Interviewer: What surface of the target does the binder cover?

Designer: The target is a DUF433 domain-containing protein from Cyanophyceae. The binder, a nanobody, covers a patch of helices and loops that mixes aromatic and aliphatic side chains with histidines and an arginine. Structures and outcomes here are all computed, with no binder made or assayed.

Interviewer: The target sequence is: MNTQLANSLAEAVSALSLEDFQAFQAALLEHMVRKTPGVAGGHACVRNTRIAVWTLISLAQQGADDEGLVRNFPGLTPFDLLAVRVYYQAHQTEIDGLIASHHSEDAWDAV

The starting nanobody is: QVQLVESGGGLVQAGGSLRLSCAASGFTSRILYLHWYRQAPGKEREWVAAIEWGNGDTHYADSVKGRFTISRDNAKNTVYLQMNSLKPEDTAVYYCNVEALRRPYGDEDYWGQGTQVTVSS

Predicted starting complex, target first:
């Protein structure tokens, strides 16, 4: 862990004007949600993980809380969940469509 | 016990075809995606194709588009990879991989043992 780098970045970000802070937030969120061919059907995922935004939103709608999600998806952080919710607010049609196209109530046994 | 069993690999001449199968059994988790990956000697494993379990949508790597087709048996939890117009560069061990979700949360990742495909020039 590079604590000096982390503190330097936080100091820089906290000193931004309102306009520049908003631009930083938009840029950061573009890095936190990515669509990668071959990963989760090419759908929006958290950073470089295989954890799809639609999956997390679907689980939250079924009652999963943030603490449970972070505990049970290795590599997921509370900050990732913030980015997921912001993405969803901006892309509801995309994410709702994916959720509706996948049936979450069916049995999981492959045979 | 979760099992993924690939079959259908073999030796074929360039321009030929093979059909790989991946039989999935024993899942207590919701299957989200089934992928085919391949790994040639001395190379990194690469993604080839995927099918979304819930809606049947299919996706392909650029290197195989138009030549390979992934499909699922309606009556069975078996997925196929039809490989046409095979080239020597398709030579690899092919793996099926299942990404599954345990409700209400948690992801699970399962791999088969692989099946060898060899395409002679």
């Amino acid at each position: 862990m590079n604590t000096q780098l982390a503190n330097s970045l936080a100091e820089a970000v906290s000193a931004l004007s309102l306009e520049d802070f908003q631009a930083f937030q938009a840029a950061l969120l573009e890095h936190m949600v990515r669509k990668t061919p071959g990963v989760a059907g090419g759908h929006a995922c958290v950073r470089n993980t295989r954890i799809a935004v639609w999956t997390l939103i679907s689980l939250a709608q079924q009652g999963a809380d943030d603490e449970g999600l972070v505990r049970n998806f290795p590599g997921l952080t509370p900050f990732d969940l913030l980015a997921v919710r912001v993405y969803y607010q901006a892309h509801q049609t995309e994410i709702d469509g994916l959720i509706a196209s996948h049936h979450s109530e069916d049995a999981w046994d492959a045979v | 016990q979760v099992q993924l069993v690939e079959s259908g690999g073999g030796l074929v001449q360039a321009g030929g075809s093979l059909r790989l199968s991946c039989a999935a059994s024993g899942f207590t988790s919701r299957i989200l995606y089934l992928h085919w990956y391949r790994q040639a000697p001395g190379k990194e494993r690469e993604w080839v194709a995927a099918i979304e379990w819930g809606n049947g949508d299919t996706h392909y790597a650029d290197s195989v588009k138009g030549r390979f087709t992934i499909s699922r048996d309606n009556a069975k939890n078996t997925v196929y990879l039809q490989m046409n117009s095979l080239k020597p560069e398709d030579t690899a061990v092919y793996y099926c991989n299942v990404e599954a979700l345990r409700r209400p949360y948690g992801d699970e990742d399962y791999w088969g043992q692989g099946t060898q495909v060899t395409v002679s020039s």

Numbering runs sequentially along each chain, without an antibody scheme. Step one makes G54R in CDR2, with E99D and D107Y in CDR3. What happens?

Designer: It scores above the start and becomes the baseline. Glycine only grazed target S101 and H102, whereas R54 lies against H102 and forms a salt bridge with target D109. The shorter D99 keeps the salt bridge to target R50. Y107 retains contact with target F73 and adds packing and a hydrogen bond to R50. This step alone cannot divide the credit.

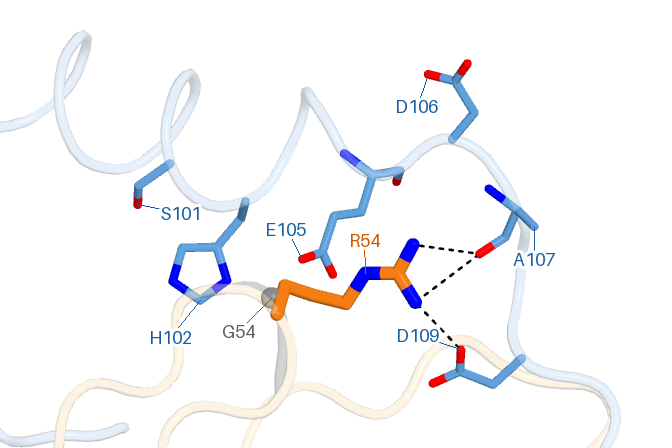
G54R near target S101, H102 and D109, with the old side chain gray, the new one orange and target residues blue. These views use one predicted model apiece and draw its polar contacts as dashes; some don't hold up in repeat predictions, and the text doesn't count them.

Interviewer: What about D99N?

Designer: It scores below the baseline, and the binder has no reliable placement. Asparagine is about the size of aspartate but neutral, so losing the salt bridge to target R50 is the likely cost.

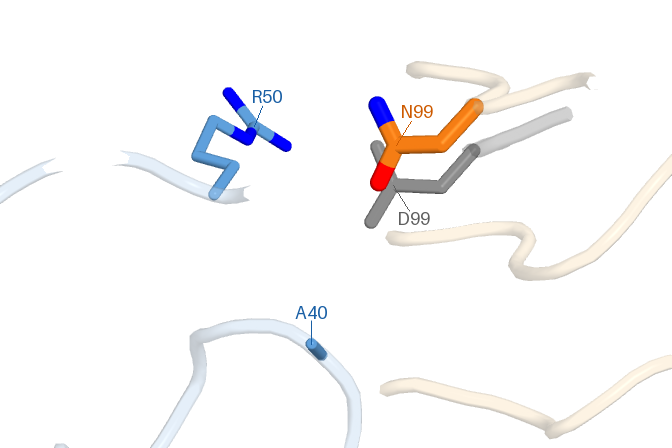
D99N with target A40 and R50.

Interviewer: And N55R, in CDR2?

Designer: That lands far below the baseline, without a dependable pose. N55 sits against target S101 and hydrogen-bonds to it and H102. A long, charged arginine probably cannot reproduce those short-range bonds.

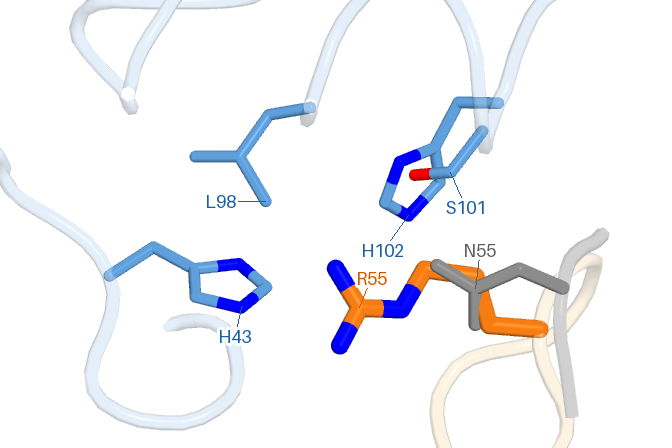
N55R with target H43, L98, S101 and H102.

Interviewer: How does L32R in CDR1 fare?

Designer: It also scores far below, and the docking becomes uncertain. L32 rests on target W54, a hydrophobic contact. Arginine can stack on tryptophan, but here it may be too long or too costly to bury.

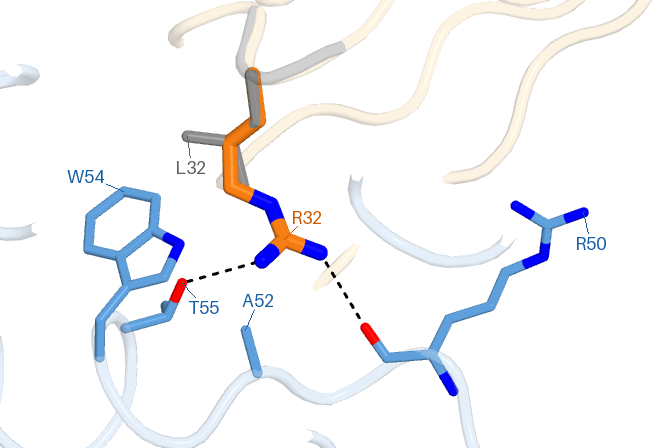
L32R with target R50, A52, W54 and T55.

Interviewer: Step five combines L32Y, R54Y and, in CDR3, R103A.

Designer: The combination falls far below the baseline, with no trustworthy pose. It replaces the leucine on target W54, gives up the salt bridge to target D109 and removes a faint touch on target W108. Bulky rings might fit poorly, but no single edit can be blamed.

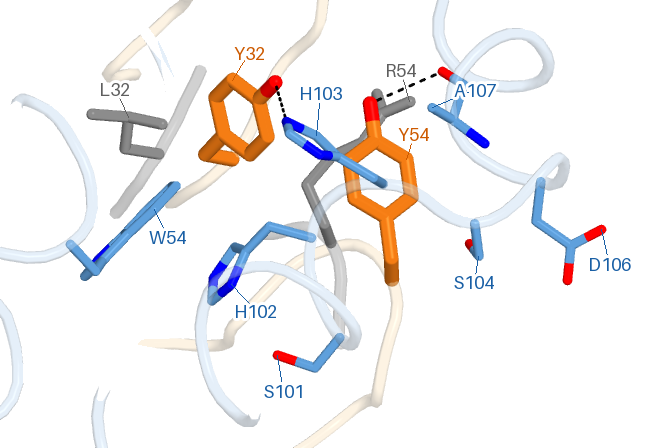
R54Y and L32Y with target W54, S101, H102 and H103.

Interviewer: What about R54G, N55D and R103G together?

Designer: They score far below too, leaving the binding mode unresolved. Glycine drops R54's contacts with target H102 and D109, while D55 swaps the amide beside target S101 for a charged group that cannot donate hydrogen bonds. R103's light contact goes as well, so the causes are entangled.

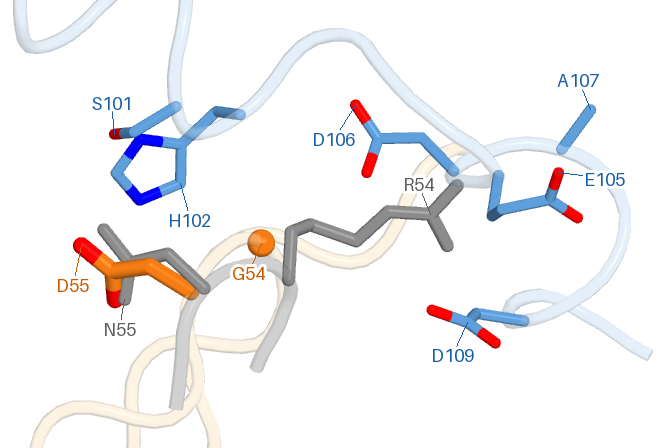
R54G and N55D with target S101, H102, E105 and D109.

Interviewer: Y107D restores the starting residue. What does that do?

Designer: It scores about level with the baseline, which stays. Aspartate still touches target F73 but loses the tyrosine's packing and hydrogen bond with target R50. Those contacts apparently add little, suggesting that step one's gain owes more to G54R, E99D or both.

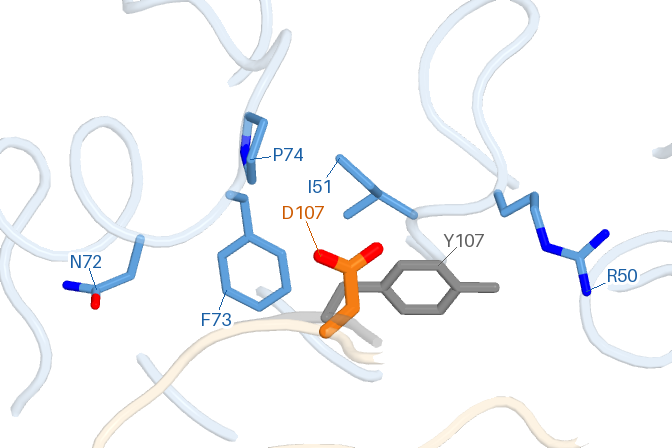
Y107D with target R50, I51, N72 and F73.

Interviewer: And N55K?

Designer: It scores far below the baseline, with no convincing pose. Like arginine, lysine puts a long, positive side chain where a compact amide bonded to target S101 and H102. Both results suggest a site sensitive to length, charge or both.

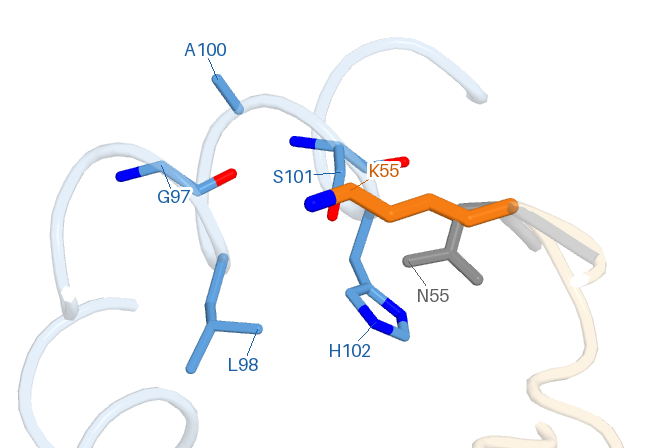
N55K laid onto the earlier design's pose, with target L98, S101 and H102.

Interviewer: What comes of I31N, in CDR1?

Designer: It drops far below, and the binder's position is uncertain. I31 only brushes target D109, so its contacts don't explain the size of the loss.

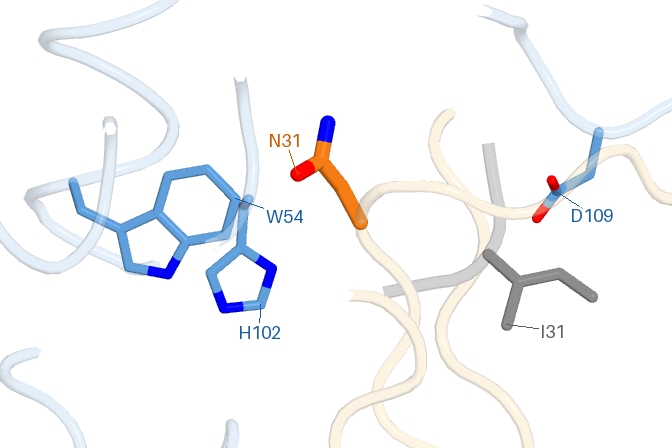
I31N laid onto the earlier design's pose, with target W54, H102 and D109.

Interviewer: And I31R at the same position?

Designer: Again the design scores far below the baseline and lacks a reliable pose, although arginine could in principle pair with target D109. Since a small polar residue and a large one both fare badly, the hydrophobic isoleucine may help shape CDR1.

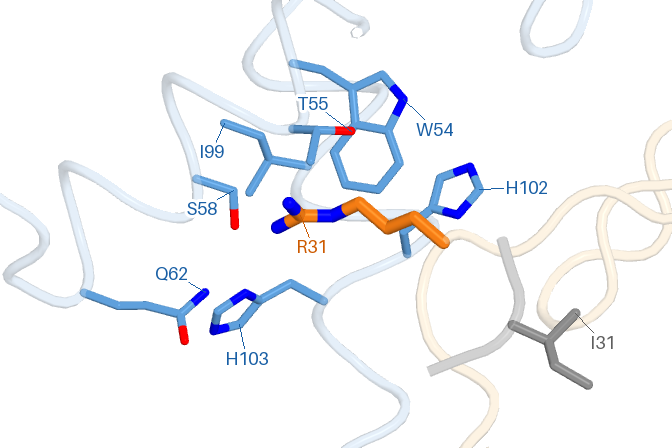
I31R laid onto the earlier design's pose, with target W54, T55 and H102.

Interviewer: Step eleven makes G26L, S29D and Y33W, all in CDR1.

Designer: That scores far below, with no settled placement. G26 and S29 only skimmed target V111 and W108, but Y33 lay against target A40 and G41 and hydrogen-bonded to target W54. Tryptophan is larger and lacks the hydroxyl, making it a suspect, though the other edits could disturb the loop.

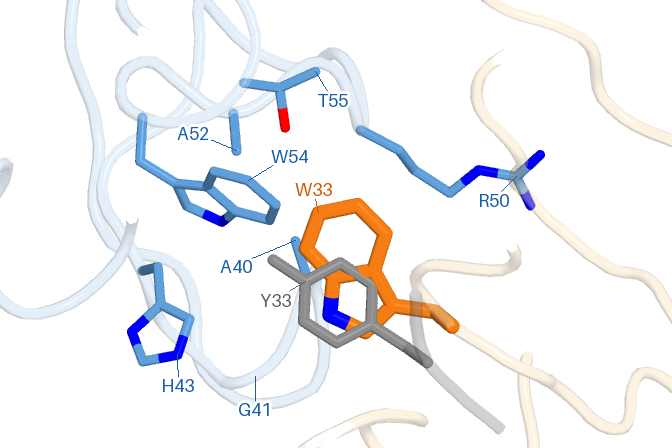
Y33W with target A40, G41, H43 and W54.

Interviewer: What does Y33G do alone?

Designer: It too ends far below the baseline, with the pose in doubt. Glycine removes both the ring covering target A40 and G41 and the hydroxyl that can bond to target W54. It also loosens the backbone, so packing, bonding and loop shape may all suffer.

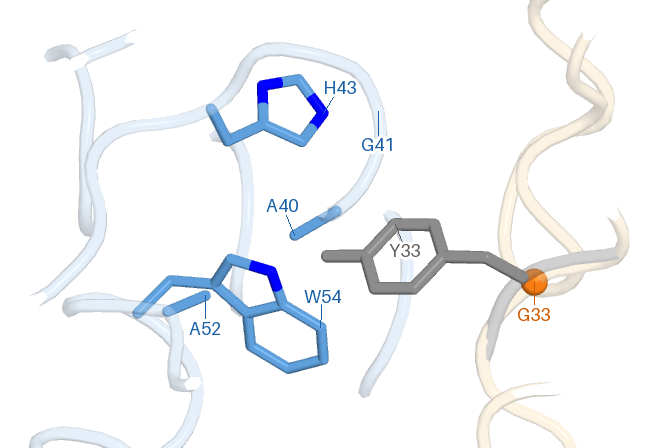
Y33G laid onto the earlier design's pose, with target A40, G41 and W54.

Interviewer: How about Y107L?

Designer: It scores above the baseline and replaces it. Leucine gives up the hydrogen bond to target R50, keeps contact with R50 and F73, and reaches target I51. A branched hydrophobic side chain plausibly suits that nonpolar patch better than tyrosine or aspartate. Other contacts shift too: binder R102 gains a bond to the backbone of target N72, while binder Y37 and N97 lose theirs to R50.

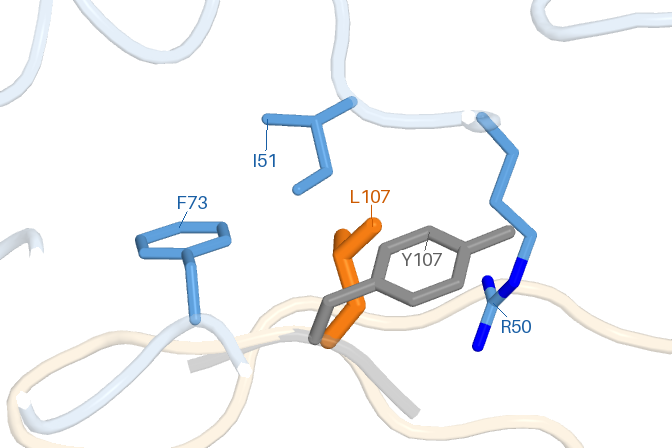
Y107L with target R50, I51 and F73.

Interviewer: What is the effect of S29N in CDR1?

Designer: The design scores roughly even with the baseline, so the edit is not kept. Serine grazed target W108 and D109, and asparagine grazes only D109. That fits a modest swap at the rim.

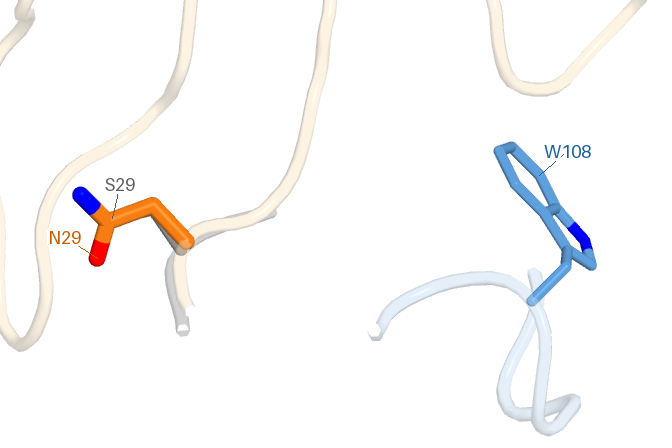
S29N with target W108.

Interviewer: And R103G by itself?

Designer: It scores above the baseline and is carried forward. In this baseline, arginine leaned on target W108; glycine instead lightly touches target L59 and F73. Binder L101 gains contact with F73, and the backbone of binder P104 hydrogen-bonds to target N72 as R102's bond disappears. Glycine's flexibility may let CDR3 settle closer. This also suggests that step six's loss comes from its CDR2 edits, although the background differs.

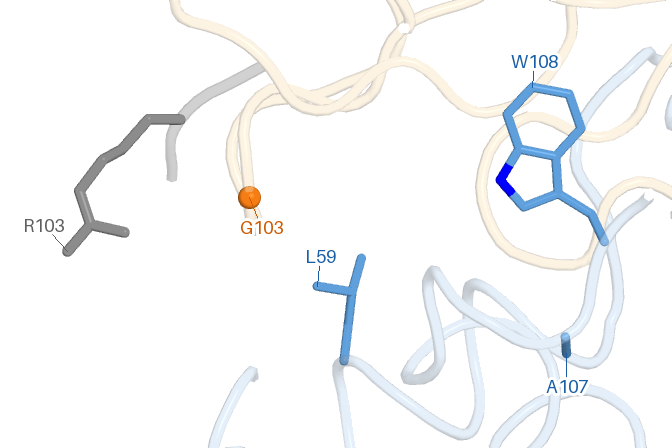
R103G with target L59, A107 and W108.

Interviewer: What does S29N do on this baseline?

Designer: This time it scores below, and serine stays. Neither residue holds a steady target contact, yet binder L101 loses its contact with target F73. Any effect seems indirect, and the local contacts don't explain it.

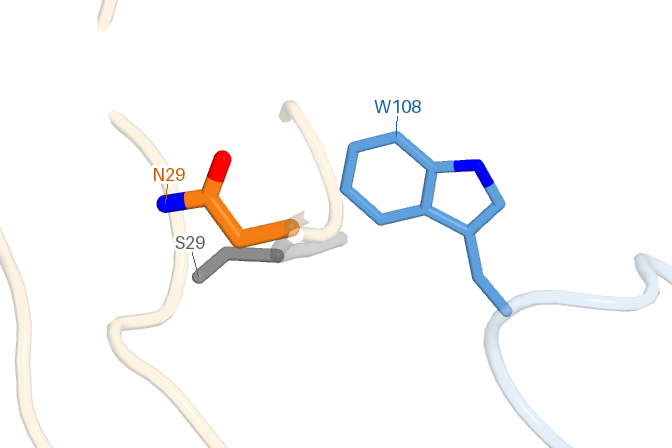
S29N with target W108.

Interviewer: And S29N combined with D99E and L101M in CDR3?

Designer: That scores far below the baseline. N29 just brushes target A110, and E99 keeps the salt bridge to target R50. L101 contacted target T55, L59 and F73, but methionine retains only L59, and binder P104's bond to target N72 goes too. Weaker hydrophobic packing is a plausible cause, though S29N already costs something and the other edits are not isolated.

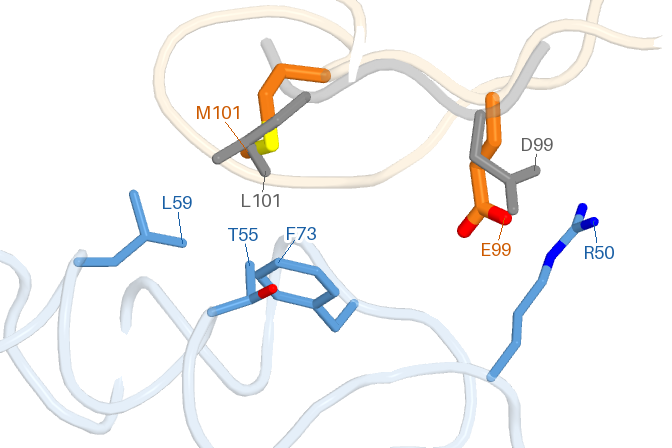
L101M and D99E with target R50, T55, L59 and F73.

Interviewer: Which design is best overall?

Designer: The one from step fifteen, carrying G54R, E99D, R103G and leucine in place of the original D107. It scores far above the start, and its predicted interface is moderately confident.

Its sequence is: QVQLVESGGGLVQAGGSLRLSCAASGFTSRILYLHWYRQAPGKEREWVAAIEWRNGDTHYADSVKGRFTISRDNAKNTVYLQMNSLKPEDTAVYYCNVDALRGPYGLEDYWGQGTQVTVSS

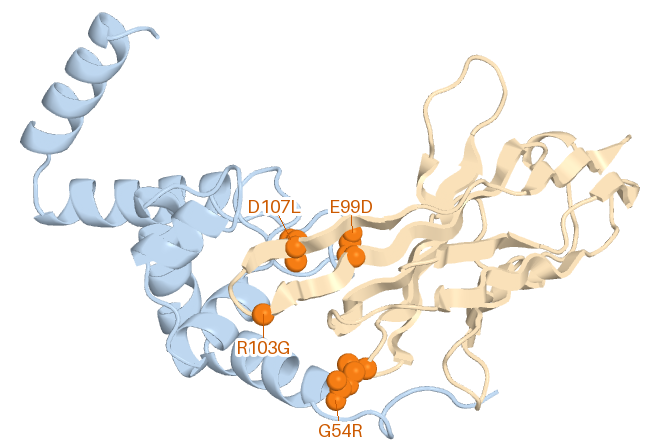
The whole final complex, with the target pale blue, the binder pale orange and side chains that differ from the start as orange spheres.

Interviewer: So what does this target want from a binder?

Designer: The predictions favor a negative charge at binder position 99 facing target R50, supported by hydrogen bonds from binder H35 and Y37. They favor leucines at 101 and 107 across the hydrophobic patch of target I51, T55, L59 and F73, with a flexible glycine at 103.

In CDR1, they favor L32 and Y33 against target W54, with the tyrosine also covering target A40 and G41, and they favor keeping I31 despite its sparse contacts. In CDR2, E52 bonds to target H43 and H102, and the small amide of N55 bonds to target S101. R54 rests on H102, though its own contribution is not isolated.

The predictions argue against neutralizing position 99, placing long positive side chains at 32 or 55, making 31 polar, or stripping the ring from 33.